Q: The target is a DUF1697 domain-containing protein from Eubacteriales: MPKYAAFFRGLNVGGKNIVKMADLETLFSSLGFQEVKTYIQSGNVVFSSQQDEIALAAPITSAFETRFGFQSAVILRSDTELSDIIHSLPFSAAEIEIAEKETPDVEHLYVYLSDAALDREQVTRICADYDGKDTIYAANREIYLLCRQSVRNSKLAARLAKLPQALTARNLRTLEKISGML

The starting minibinder is: MKVEEIFKNPDDFEDTDEFLSELKQEVKGSSEMLNIFKDFKRRFEEGEDAEKAYSELYEALKKAQ

In silico complex, binder last:
Amino acid sequence: MPKYAAFFRGLNVGGKNIVKMADLETLFSSLGFQEVKTYIQSGNVVFSSQQDEIALAAPITSAFETRFGFQSAVILRSDTELSDIIHSLPFSAAEIEIAEKETPDVEHLYVYLSDAALDREQVTRICADYDGKDTIYAANREIYLLCRQSVRNSKLAARLAKLPQALTARNLRTLEKISGML
Amino acid sequence: MKVEEIFKNPDDFEDTDEFLSELKQEVKGSSEMLNIFKDFKRRFEEGEDAEKAYSELYEALKKAQ
Repeated sequence: MPKYAAFFRGLNVGGKNIVKMADLETLFSSLGFQEVKTYIQSGNVVFSSQQDEIALAAPITSAFETRFGFQSAVILRSDTELSDIIHSLPFSAAEIEIAEKETPDVEHLYVYLSDAALDREQVTRICADYDGKDTIYAANREIYLLCRQSVRNSKLAARLAKLPQALTARNLRTLEKISGML
Repeated sequence: MKVEEIFKNPDDFEDTDEFLSELKQEVKGSSEMLNIFKDFKRRFEEGEDAEKAYSELYEALKKAQ
């Protein structure tokens, strides 16, 4: 049976968009999905279903809004897709080590997930005059970001937030944990 | 001080991981505040009501400043 990770945007941020993870698990089980588990409060759900990604996305997004009263479009990745994301980082080990040594105790690696193909030319344009040390790479449905400091202070991250296409960001450590649950 | 500003601007963050990572950076220089944060994170991950947990976290951090 195909295995998926579902990623929601904007859950439980501060005091906004409060969702109990047990309720999210119940929602997914009520949709007929099997082996449902959540990981941390940001809304990461692993599950099994015979349906493909296209068939899954709209029913999940609709059921979520009905149950919780706000919109959060779901991003889905199969177990194979998530494994490929984690093992195909477009950064050298040396670059990553430099970031970790410069600013210890923060996350440096982020993946911005899309449900559709990215306009890679638009990503290039919005980053064209960037003069800092953070590194970015746009793939088909993912943008990889290596930060030299906290992502909150990343000018590239701020520019990605201006893209018209909605993106759902996760740090690599979270993606690795979720991949291990599949 | 950034704790109040972080809580006042939840829309500045893509998700909970980003929010909590930034908050941890603001509190890690104080043993008292870091312990408050760690206790919150444990209870939060154990499924405590998120609204209550956040309110208690904010009040405890403000007191500890």

A: All structures and binding effects here come from computation, not measurement.

Q: What does E22D/A50L do to the binder?

A: Predicted affinity is about the same. D22 stays against target R152 and adds a salt bridge, while L50 rests on target N12 and I18, which alanine only grazes. The extra contacts bring no clear benefit, so the starting design stays.

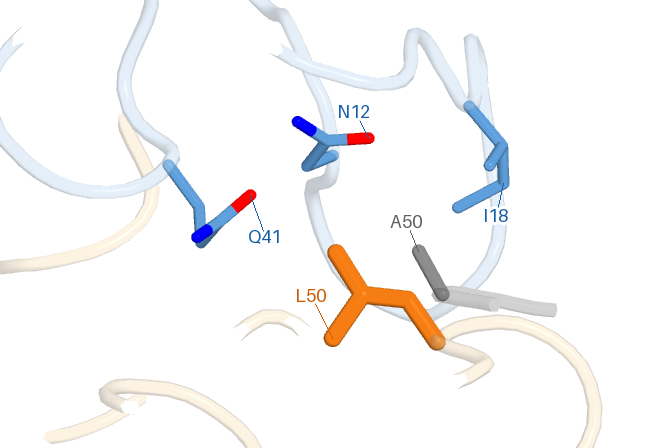
A50L, with the old side chain gray, the new one orange, and target N12, I18 and Q41 blue. Only one of the repeated predictions is pictured each time, with dashes for its possible hydrogen bonds; the discussion ignores those that don't recur across predictions.

Q: And E14R/Y54W?

A: The modelled interaction gets weaker. Originally, E14 forms a salt bridge with target R9, and Y54 hydrogen-bonds to the backbone of target N12. The variant has no reliable placement. Charge repulsion or tryptophan's bulk could be responsible, but the trial cannot separate them.

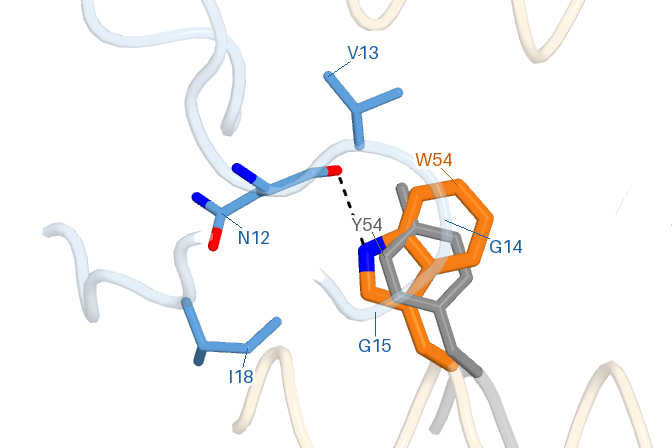
Y54W beside target N12, V13, G14, G15 and I18.

Q: What about D17L, in helix 2?

A: It is expected to reduce affinity. D17 lightly touches target I40, N171 and T174, and with leucine the binding arrangement is uncertain. This partly polar patch may suit a small polar side chain better.

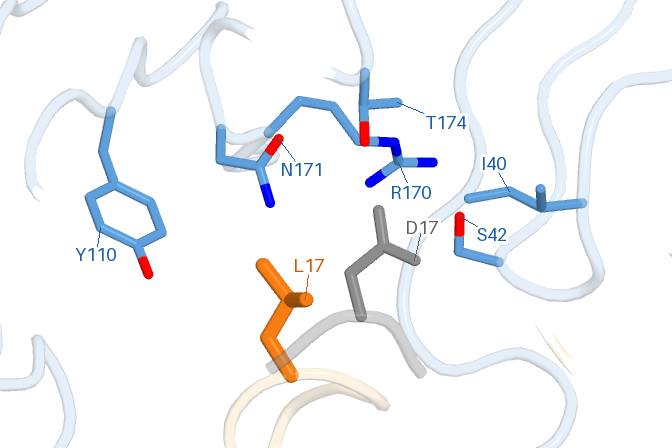
D17L with target residues including I40, N171 and T174.

Q: How does I6L fare?

A: Predicted binding weakens. I6, in helix 1, has no persistent target contact, and the variant cannot be placed confidently, so contacts do not explain the loss.

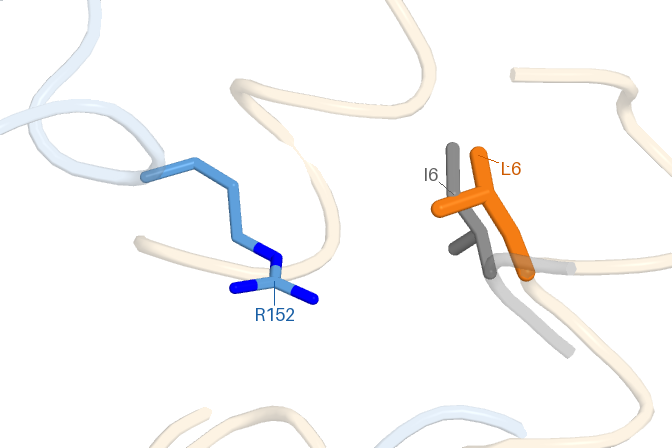
I6L shown with target R152.

Q: What happens with S21E?

A: This substitution is expected to enhance affinity, giving a new best design so far. Serine makes no lasting contact from helix 2, whereas the longer glutamate reaches target V106. Elsewhere, binder D17 gains a hydrogen bond to target N171, and binder D49 a salt bridge with target K20, so some benefit may be indirect.

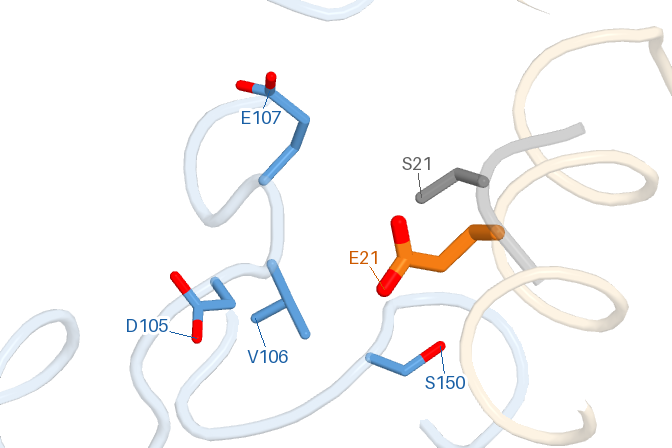
S21E near target D105, V106, E107 and S150.

Q: And adding D12E/T16S?

A: The modelled interaction gets stronger, and both are carried forward. Loop position 12 gives up its faint contact with target R152. In helix 2, T16 hydrogen-bonds to the backbone of target L11 and N12, which serine merely brushes. These thinner contacts do not explain the gain, and neither substitution can be credited alone.

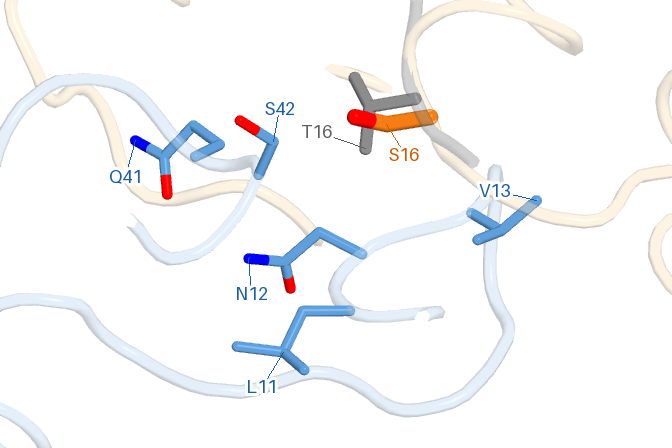
T16S with target L11, N12, V13, Q41 and S42.

Q: What does P10A do?

A: Expected affinity falls below that of the best design so far. The loop proline lies against target V13 and K16, but alanine retains only V13. Proline's ring probably supplies useful surface and may also steady the loop.

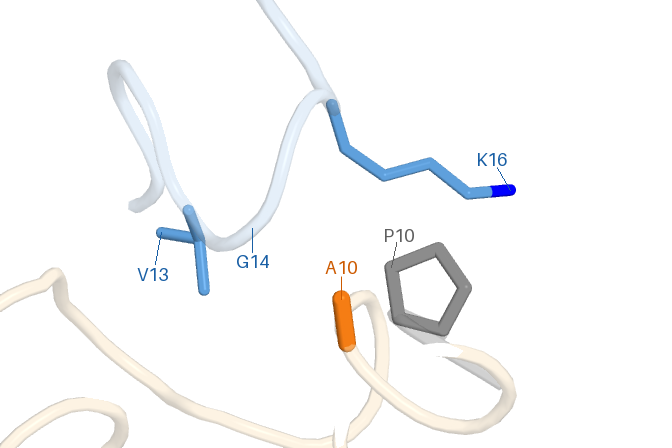
P10A beside target V13, G14 and K16.

Q: How about E14D, in the same loop?

A: It weakens the modelled interaction. Both acids form a salt bridge with target R9, and aspartate even adds a backbone hydrogen bond to target G10. The contacts leave the loss unexplained, though charge alone appears insufficient here.

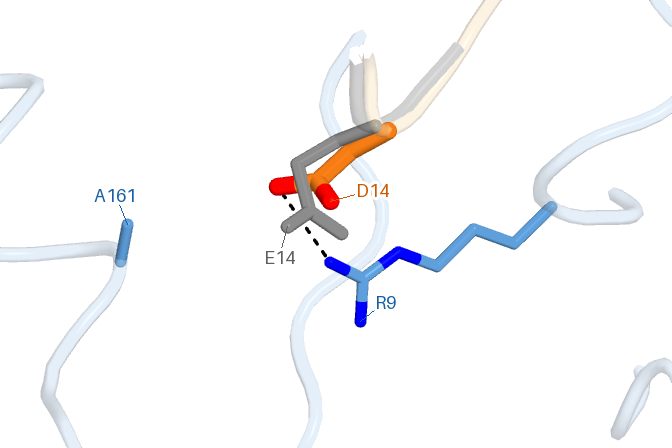
E14D with target R9 and A161.

Q: What comes of D15H/F44S?

A: The pair is expected to reduce affinity greatly. Beforehand, loop residue D15 skims target V13 and A169, while F44, in helix 3, rests against target Q41 and makes a backbone hydrogen bond to it. The variant has no dependable bound arrangement. Losing the aromatic ring may matter, but so may replacing the acid.

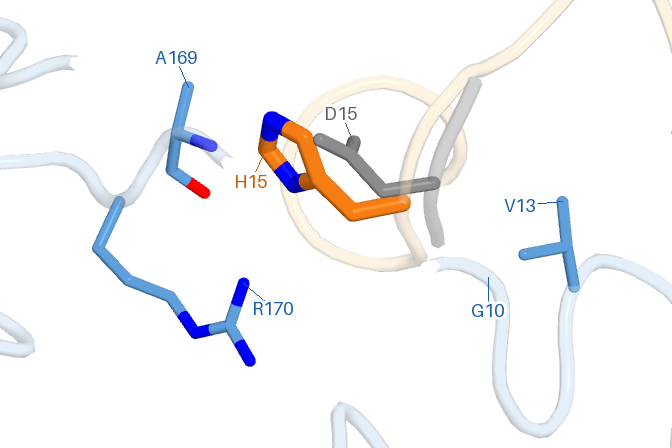
D15H near target G10, V13, A169 and R170.

Q: And E18Q?

A: Modelled binding gets weaker. E18 has no stable target contact at this stage, whereas glutamine meets target V151, and binder E14, D15 and E22 gain contacts too. Those additions do not account for the result; perhaps helix 2 benefits from the negative charge.

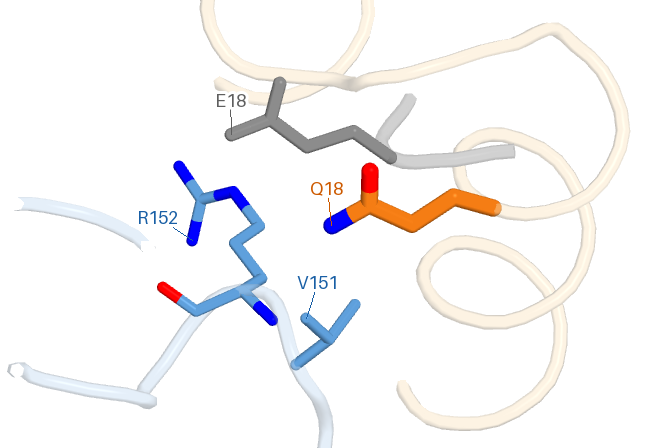
E18Q beside target V151 and R152.

Q: What does E21Q change?

A: It is expected to reduce affinity, so glutamate stays. In the best design so far, E21 lightly touches target V106, E107 and S150; glutamine grazes target E107, Y110 and N171. Since the side chains are similar in size, the lost charge may matter more than the contacts gained elsewhere.

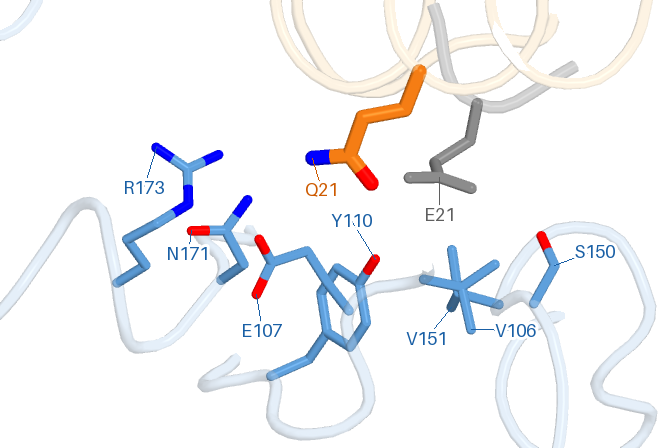
E21Q with target residues including V106, E107, Y110, S150 and N171.

Q: How does K24R/E51I turn out?

A: The modelled interaction weakens, and the pair is dropped. K24, in helix 2, hydrogen-bonds to the backbone of target D105, which arginine only brushes. In helix 4, both glutamate and isoleucine lie against target I18. This trial alone cannot assign the loss to either substitution.

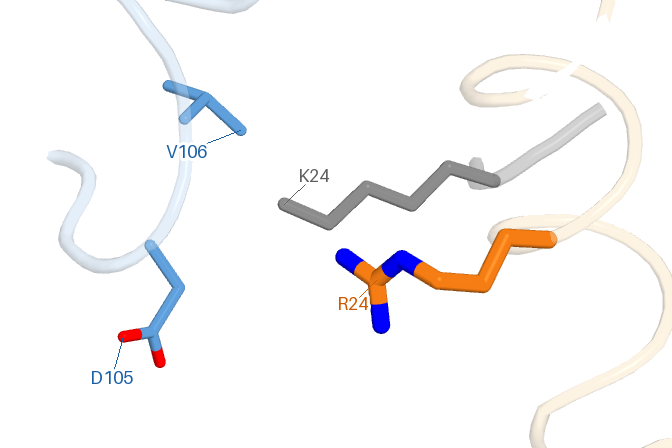
K24R with target D105 and V106.

Q: What about E48S?

A: Expected affinity is essentially unchanged, and E48 stays. Either loop residue makes a backbone hydrogen bond to target Q41, which may explain the tolerance. Binder E22 loses its packing against target R152 without an evident net cost.

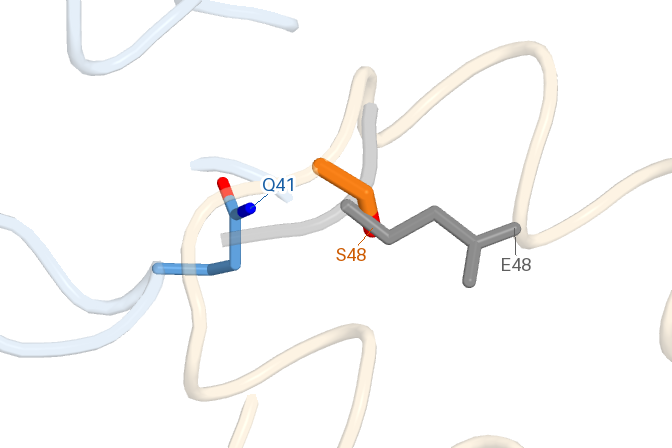
E48S beside target Q41.

Q: And F19L?

A: Predicted binding holds roughly level. From helix 2, phenylalanine covers target V13 and G14, while leucine meets only V13. A smaller hydrophobic side chain seems adequate, but the best design so far keeps F19.

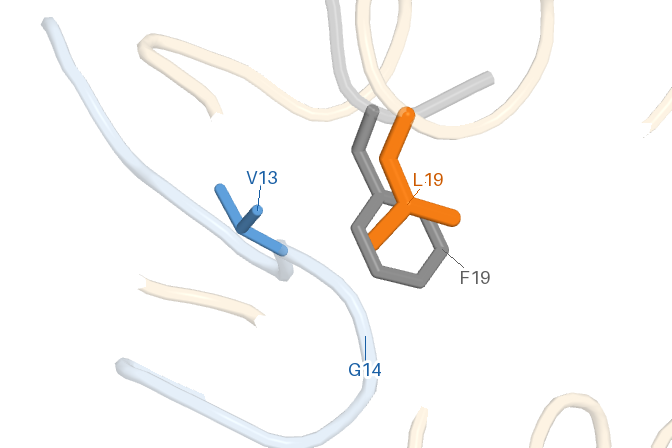
F19L near target V13 and G14.

Q: What does K24R do by itself?

A: Alone, it is expected to enhance affinity, and it is kept. Arginine trades lysine's hydrogen bond for glancing contacts with target D105 and V106, which does not explain the gain. The result does implicate E51I in the earlier paired loss, at least alongside R24.

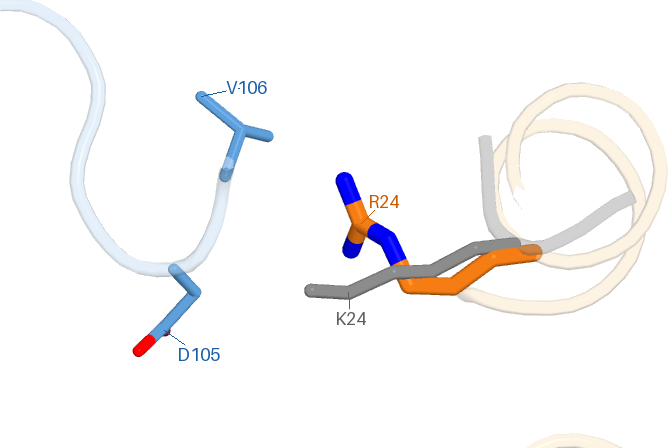
K24R beside target D105 and V106.

Q: And Q25L, next to it?

A: The modelled interaction gets stronger, so leucine is retained. Glutamine scarcely reaches target S150, whereas leucine settles against both S150 and R152, plausibly using the nonpolar stretch of the arginine side chain. Binder E18 also gains packing and a salt bridge with target R152, which may contribute.

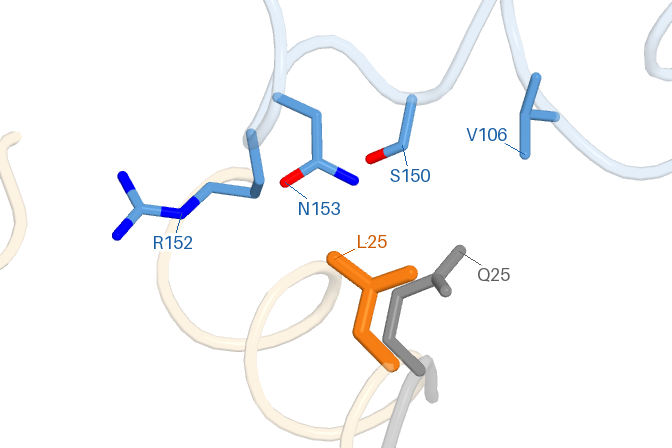
Q25L with target V106, S150, R152 and N153.

Q: Which design is best overall?

A: The one carrying D12E/T16S/S21E/K24R/Q25L, whose predicted binding is far stronger than the starting design's, with a confidently modelled interface. Its sequence is: MKVEEIFKNPDEFEDSDEFLEELRLEVKGSSEMLNIFKDFKRRFEEGEDAEKAYSELYEALKKAQ

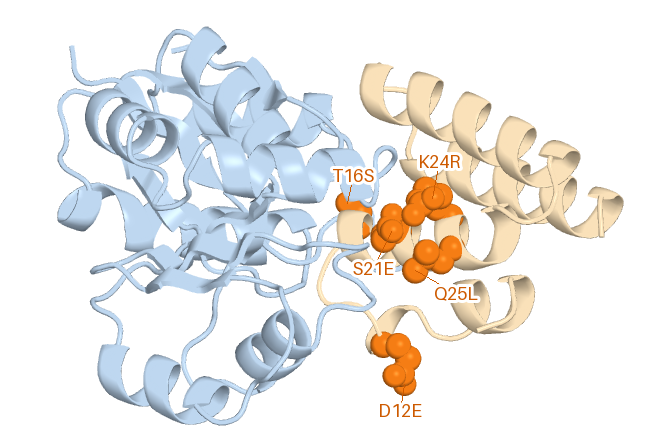
The final complex, with the target pale blue, the binder pale orange and side chains that differ from the start as orange spheres.

Q: What does this target want from a binder?

A: The predictions favor acidic and nonpolar side chains together around target S150 and R152. In the final binder, E18 and E22 form salt bridges with that arginine, E21 hydrogen-bonds to the serine, and L25 lies against both. Arginine is preferred to lysine at binder position 24, and E12 with S16 is favored as a pair.

The target loop from N12 to I18 is met largely by rings: binder P10, F19 and Y54, although leucine serves about equally at 19. Binder D11, E14 and D49 offer acids to target K16, R9 and K20, respectively. Binder F44 and E48 make backbone hydrogen bonds to target Q41, with serine tolerated at 48.

On the binder, the predictions argue against glutamine at 18 or 21, shortening E14, and the substitutions P10A, D17L, I6L and probably E51I. E14R/Y54W and especially D15H/F44S are disfavored as pairs. Extra contacts alone are a poor guide, since several variants gain them with no rise in predicted affinity.